Biochemist: Charged and greasy side chains lie side by side along the strands and loops of this site, so a binder has to bury hydrocarbon without stranding polar groups. The target is an HSP20 family protein from Bacillaceae, and the binder is a nanobody, numbered sequentially along its chain.

Target: MYYDSDHQFGSQRTSTVKHRNHQQKAVRTPRIDFVETENQYYIRLSIPGVKKENLEININQEGNLEIKGKVITILPENTKNIIFQEIYQGPFHRLIKIPNSIDKQSVQFSYNSGILEVSINKG

Starting nanobody: QLQLVESGGGLVQAGGSMRLSCAASRNFFTLVYGWHRQAPGKQRELVAKIIWGDTYYADSVKGRFTISRDNTKNTVYLQMNSLKVEDTAVYYCAAYSMLSKESYWGQGTQVTVSS

A model of the two together, with the target as the first chain:
Amino acid sequence: MYYDSDHQFGSQRTSTVKHRNHQQKAVRTPRIDFVETENQYYIRLSIPGVKKENLEININQEGNLEIKGKVITILPENTKNIIFQEIYQGPFHRLIKIPNSIDKQSVQFSYNSGILEVSINKG
Amino acid sequence: QLQLVESGGGLVQAGGSMRLSCAASRNFFTLVYGWHRQAPGKQRELVAKIIWGDTYYADSVKGRFTISRDNTKNTVYLQMNSLKVEDTAVYYCAAYSMLSKESYWGQGTQVTVSS
């Protein structure tokens, strides 16, 4: 969030298309579930609509799990008018600090039904 | 920056096998990794690529070459079997980010297949 928000400002800051385009370019922070078992960290991220080639997963130089990418909406070739376009499209970024040491080489991940799942063994 | 270092090249007889390795300097798990090759006097061509475990091969190497990634060693491999003299080339490891559209290349390793 947010970002955002139409919602927080009441309703009156709506200058026209430029204002909305600016909001649509804000970088989204995906919502997550982050759980810890005795031997692993398990993270789920809600990132609907992303293609695998537009999703990057790495361990940054500080040792944190970094998830970034972009959601691109492809409309039909013969689209005449866009009446509503409310589904998020654009860049996203989430940095997840892991509270303890990890085995950086143990990272496993999968993406299904808009959910990215990541598991990492403790160090 | 991401650095790629190839190893495993050398001289091999036709019909033989060889495995190339490409060590990556950072944990980028989802880039497109690939092997390209350039024979003398020819253009560099894609040999194989891998993204998220999905693989693609040039027609000239299908059934003979296998690309794989070992996340535990942060390394991409090219297993080359049934080698032919036509496979002689400098082989380059490459990585590509669809997000940044940046490409990263190794220095190359020579593979020479003798008859």

Structural biologist: Every structure and binding effect here is computed rather than measured.

Biochemist: Say we put Leu31Phe into the binder's CDR1. Gain, loss, or no real change?

Structural biologist: A predicted loss. Neither the starting design nor this variant has a reliable placement on the target, so contacts can't explain it.

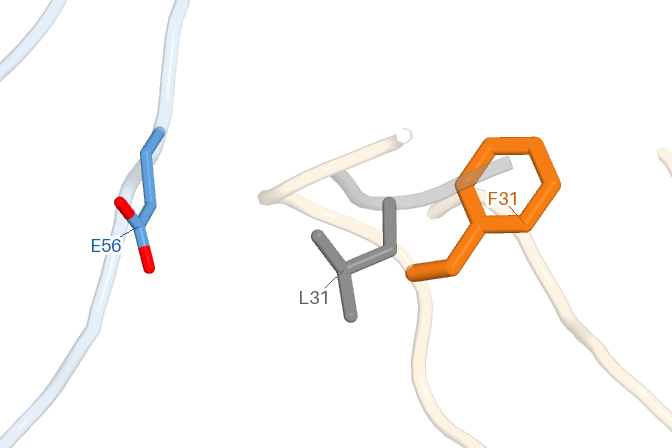
Leu31Phe with target Glu56, showing the old side chain in gray, the new one in orange and the target in blue. Each close-up shows one of several predicted models, with close polar atoms joined by dashes; the text goes by what most predictions agree on, which may be fewer bonds.

Biochemist: Is Leu99Gln, in CDR3, worth it?

Structural biologist: Probably not; binding is predicted to fall. A greasy side chain becomes a polar amide, but what either touches is uncertain.

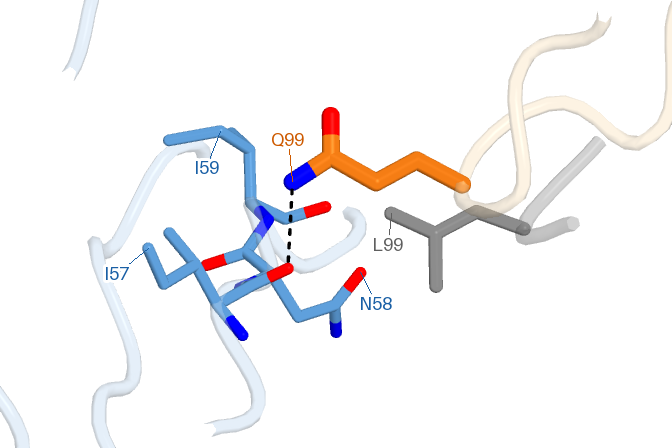
Leu99Gln with target Ile57, Asn58 and Ile59, the old binder overlaid on the new pose.

Biochemist: How does Ile51Val with Trp52Tyr, in CDR2, fare against the running best?

Structural biologist: Worse, by prediction. Both side chains shrink, and with no dependable pose I can't blame either.

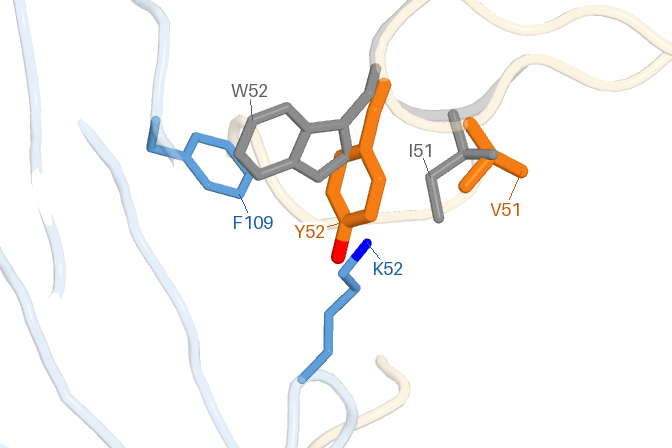
Ile51Val and Trp52Tyr with target Lys52 and Phe109.

Biochemist: Suppose we combine Ser97Arg and Leu99Asn in CDR3. Which way does binding go?

Structural biologist: Down, in the model. The loop gains a positive charge and loses a hydrophobic group, and the docking stays unresolved.

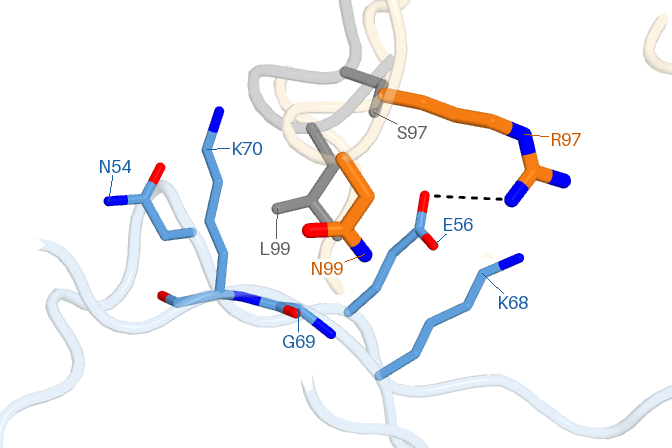
Ser97Arg and Leu99Asn with target Asn54, Glu56 and Lys68 to Lys70.

Biochemist: Would Asp54Trp in CDR2 be worthwhile?

Structural biologist: Probably not; weaker binding is expected. An acid gives way to a large ring, with no trustworthy contacts for either.

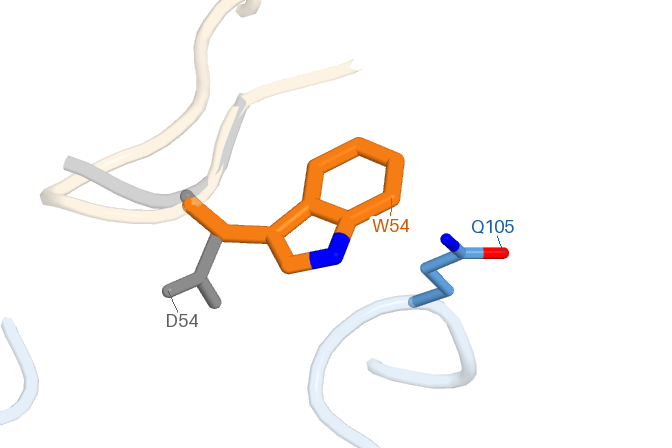
Asp54Trp with target Gln105.

Biochemist: How does Thr30Ser in CDR1 with Ser97Gly in CDR3 compare?

Structural biologist: It is predicted to fare worse. One mutation removes a methyl and the other a whole side chain, but the pose is too uncertain to supply a cause.

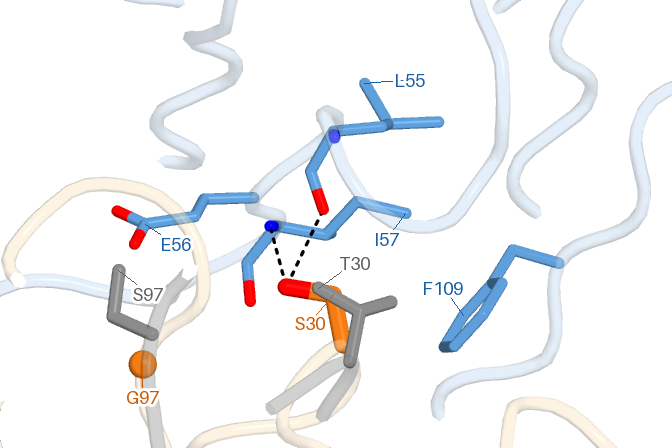
Thr30Ser and Ser97Gly with target Leu55, Glu56, Ile57 and Phe109.

Biochemist: Take Trp52Tyr with Asp54Met in CDR2. Gain, loss or neither?

Structural biologist: A computed loss. With a smaller ring and no acid at these positions, the binder still lacks a clear placement.

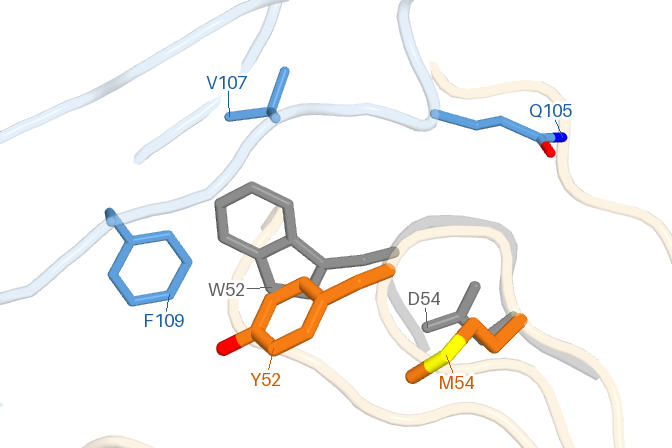
Trp52Tyr and Asp54Met with target Gln105, Val107 and Phe109.

Biochemist: I'm thinking about Trp52Glu alone. Worth it?

Structural biologist: Probably not; predicted binding drops. A carboxylate replaces a broad aromatic surface, though I can't say what it faces.

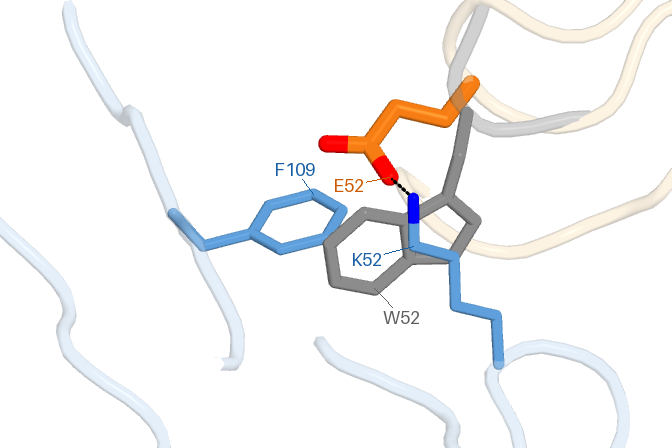
Trp52Glu with target Lys52 and Phe109.

Biochemist: How does Ser97His in CDR3 do?

Structural biologist: Worse, in the prediction. A small hydroxyl becomes an imidazole ring, again without interpretable contacts. The starting design remains the running best.

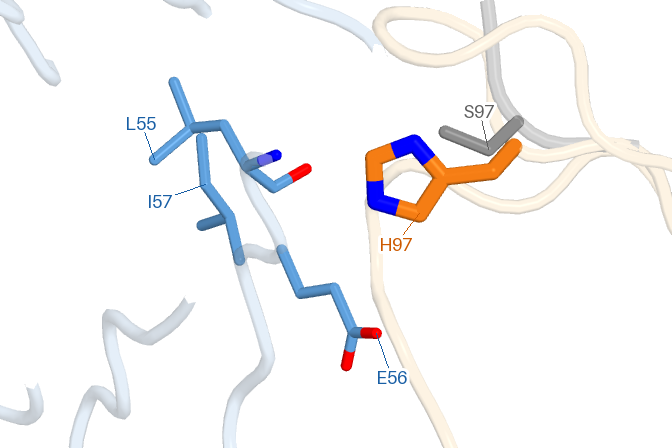
Ser97His with target Leu55, Glu56 and Ile57.

Biochemist: Say we engineer Met98Tyr into CDR3. What happens to binding?

Structural biologist: A large predicted gain, making this the running best. The binder now has a credible pose, with its Tyr98 lying against Glu53 in a target loop. A rigid ring with a polar tip may suit that charged loop better than flexible methionine, although this contact alone hardly explains so large a change.

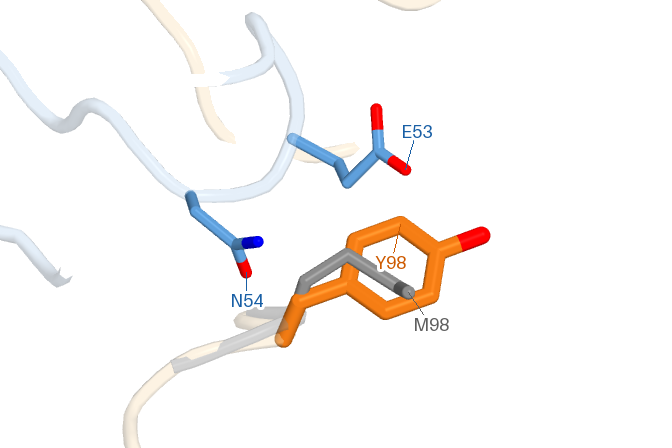
Met98Tyr with target Glu53 and Asn54.

Biochemist: On top of that, are Asn27Arg in CDR1 and Ile51Trp in CDR2 worth adding?

Structural biologist: Probably, yes. A gain is predicted, and both carry forward. Like the asparagine, Arg27 rests on target Ile59 and makes a backbone-to-backbone hydrogen bond with it, but it also bonds to the backbone of target Ile102, Asp103 and Gln105. Arginine's long reach and many donors plausibly suit those carbonyls. Trp51 keeps isoleucine's contact with target Glu53 and extends to Lys52.

The pose also shifts: binder framework residue Thr72 meets target Ser106, while binder Trp52 loses its hydrogen bond to the backbone of target Lys52. This step can't divide the credit between the mutations.

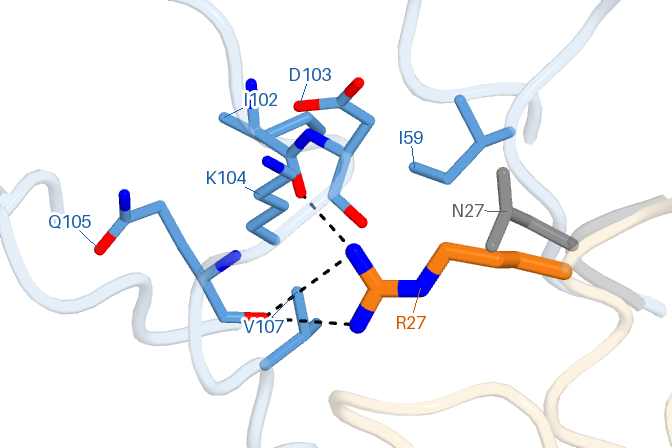
Asn27Arg with target Ile59, Ile102, Asp103 and Gln105, the old binder overlaid on the new pose.

Biochemist: How does Arg27Asn together with Leu99Asn fare against that running best?

Structural biologist: Far worse, by prediction. Asn27 keeps its hold on target Ile59, but trades arginine's other hydrogen bonds for a bond to the Lys104 backbone. Binder Leu99 lies across target Asn54, Glu56, Lys68, Gly69 and Lys70. Asn99 still touches Asn54 and hydrogen-bonds to Glu56 and the Glu53 backbone, but leaves Lys68 through Lys70. The new polar bonds apparently don't repay what is lost, though either mutation could be responsible.

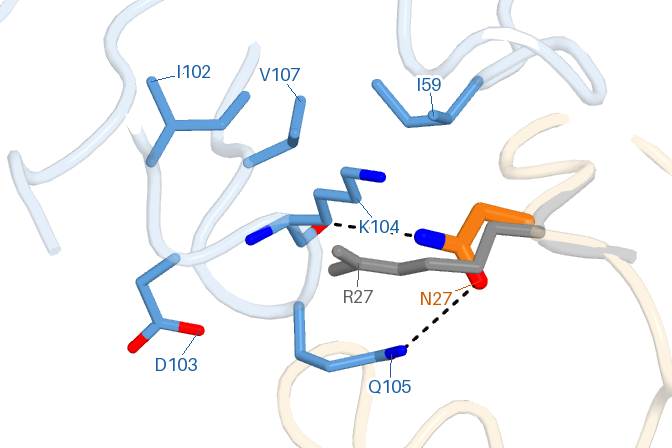
Arg27Asn with target Ile59 and Ile102 to Gln105.

Biochemist: Suppose we make Phe29Tyr in CDR1. Gain, loss or little change?

Structural biologist: A large predicted loss. Both rings sit against target Ile57, Asn58, Ile59, Val107 and Phe109, and the backbone pairing with Ile57 survives. Tyrosine even adds a hydrogen bond to the target's Lys104 backbone. Elsewhere, binder Arg27 gains contact with Lys104 and binder Thr72 leaves Ser106. My inference is that burying a hydroxyl in this mostly hydrophobic patch costs more than its bond returns.

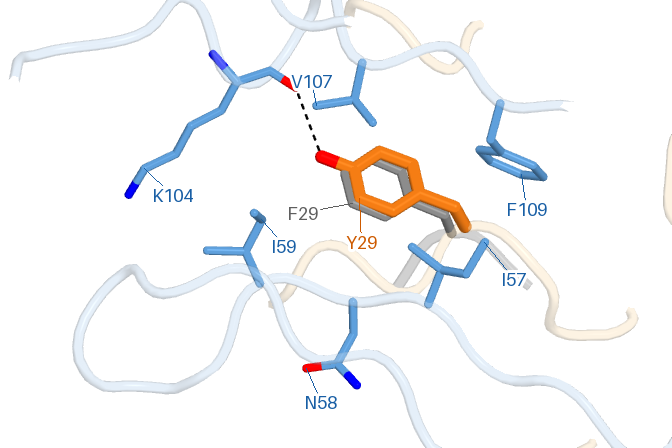
Phe29Tyr with target Ile57, Ile59, Lys104, Val107 and Phe109.

Biochemist: Is Tyr96Phe in CDR3 worth making?

Structural biologist: Not for binding; no real change is expected, so Tyr96 stays. It touches target Phe9, whereas phenylalanine finds no consistent partner, which suggests that contact contributes little.

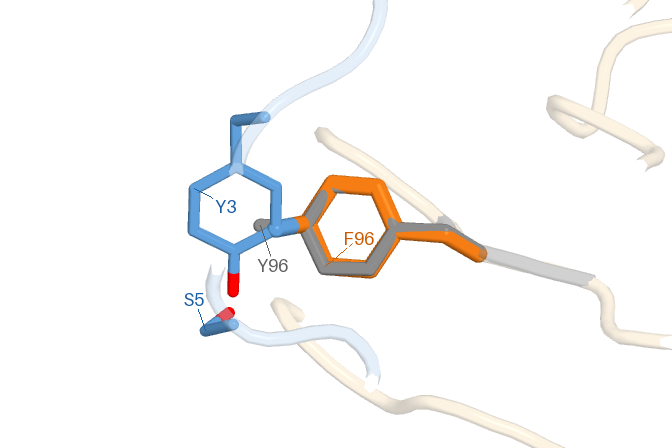
Tyr96Phe with target Tyr3 and Ser5, the old binder overlaid on the new pose.

Biochemist: How do Leu31Thr and Val32Trp fare together in CDR1?

Structural biologist: Far worse, in the model. Beforehand, Leu31 only grazes target Glu56, and Val32 only brushes target Phe9. Afterward, the binder has no reliable pose. Tryptophan might be too bulky there, but this step doesn't isolate it.

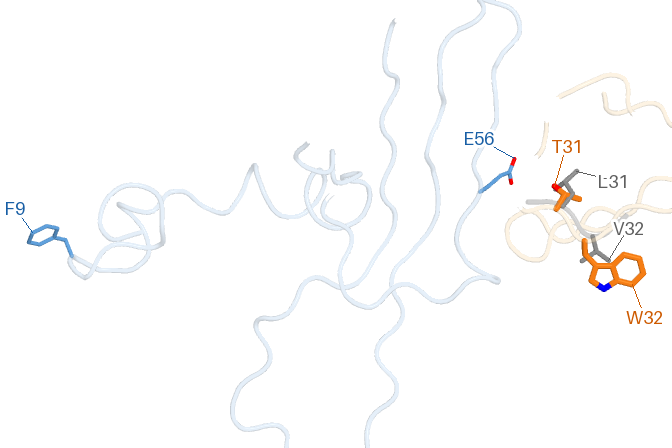
Leu31Thr and Val32Trp with target Phe9 and Glu56.

Biochemist: Say we introduce Leu31Tyr alone. Up, down or unchanged?

Structural biologist: Predicted binding goes up, and this becomes the running best. Tyr31 settles against target Glu56, which leucine scarcely reaches, though binder Thr72 loses contact with Ser106. A ring with a polar tip may suit that acidic surface. Phenylalanine here fares worse than leucine in the poorly placed starting design, so the difference could lie in the hydroxyl or in the surrounding mutations.

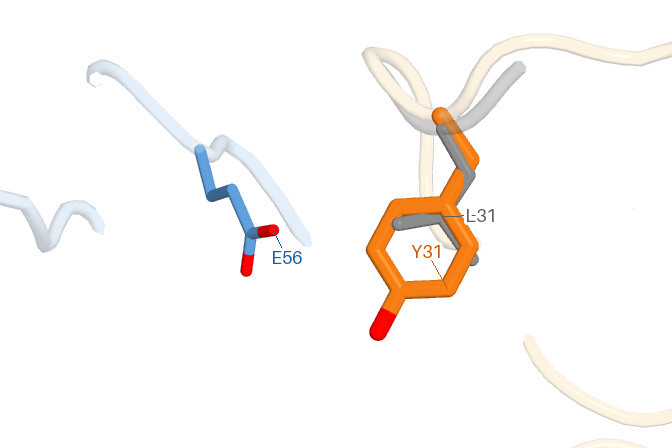
Leu31Tyr with target Glu56.

Biochemist: What about Phe28Gln with Phe29Leu in CDR1? Worth it?

Structural biologist: Not for binding, which is predicted to stay about the same, so neither is kept. Gln28 touches target Asn58 just as Phe28 does. Leu29 retains the backbone pairing with target Ile57 and the packing against Ile57, Val107 and Phe109, but loses Asn58 and Ile59. Binder Thr72 regains Ser106, while binder Thr30 loses its bond to the target's Leu55 backbone. In this pairing, at least, a smaller nonpolar residue seems adequate at position 29.

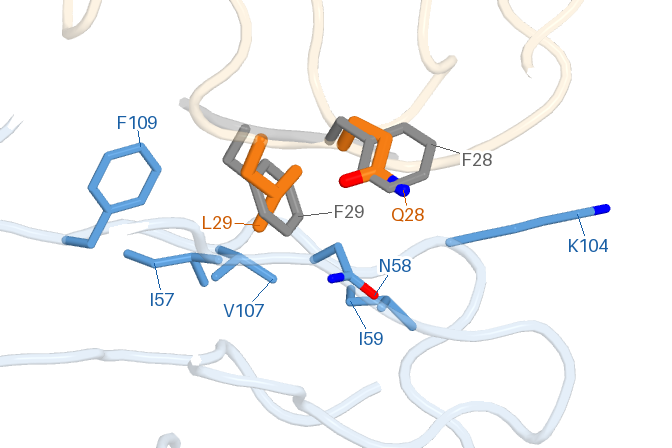
Phe28Gln and Phe29Leu with target Ile57, Asn58, Ile59, Val107 and Phe109.

Biochemist: Which design is best overall?

Structural biologist: The one carrying Asn27Arg, Leu31Tyr, Ile51Trp and Met98Tyr. It is predicted to bind far better than the start, with a confidently modelled interface.

Final nanobody: QLQLVESGGGLVQAGGSMRLSCAASRRFFTYVYGWHRQAPGKQRELVAKIWWGDTYYADSVKGRFTISRDNTKNTVYLQMNSLKVEDTAVYYCAAYSYLSKESYWGQGTQVTVSS

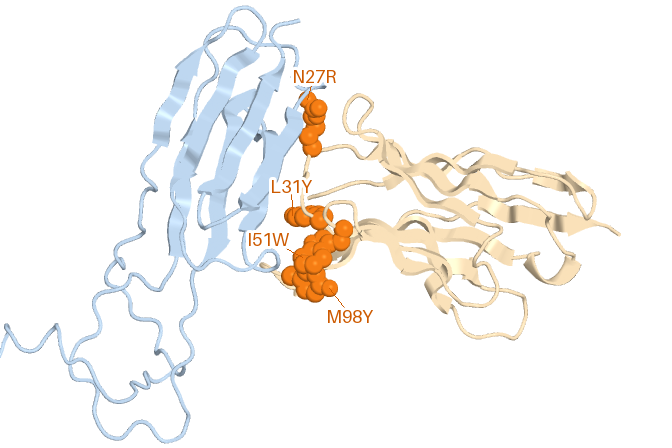
The final complex, with the target in pale blue, the binder in pale orange and the side chains that differ from the start as orange spheres.

Biochemist: So what does this target want from a binder?

Structural biologist: The predictions favor a CDR1 that pairs with a target strand, the backbones of binder positions 27 and 29 bonding to Ile59 and Ile57. Position 29 suits a nonpolar side chain against target Ile57, Val107 and Phe109. Binder Thr30 bonds to the backbone of target Leu55 and Ile57, and binder Trp52 covers target Lys52, Leu55, Phe109 and Tyr111.

Around that core, they favor tyrosines at binder positions 98 and 31, against target Glu53 and Glu56, each supported by a single mutation. Arg27 and Trp51 are favored as a pair, the first reaching the target's Gln105 backbone and the second lying on Lys52 and Glu53. The best design also keeps Ser97 bonded to target Glu56, and Leu99 spread from Asn54 and Glu56 to Lys68 through Lys70.

The predictions argue against tyrosine at position 29. Less firmly, because the evidence comes from paired mutations or uncertain poses, they discourage polar amides at 99, tryptophan at 32, and replacing Trp52 or Ser97.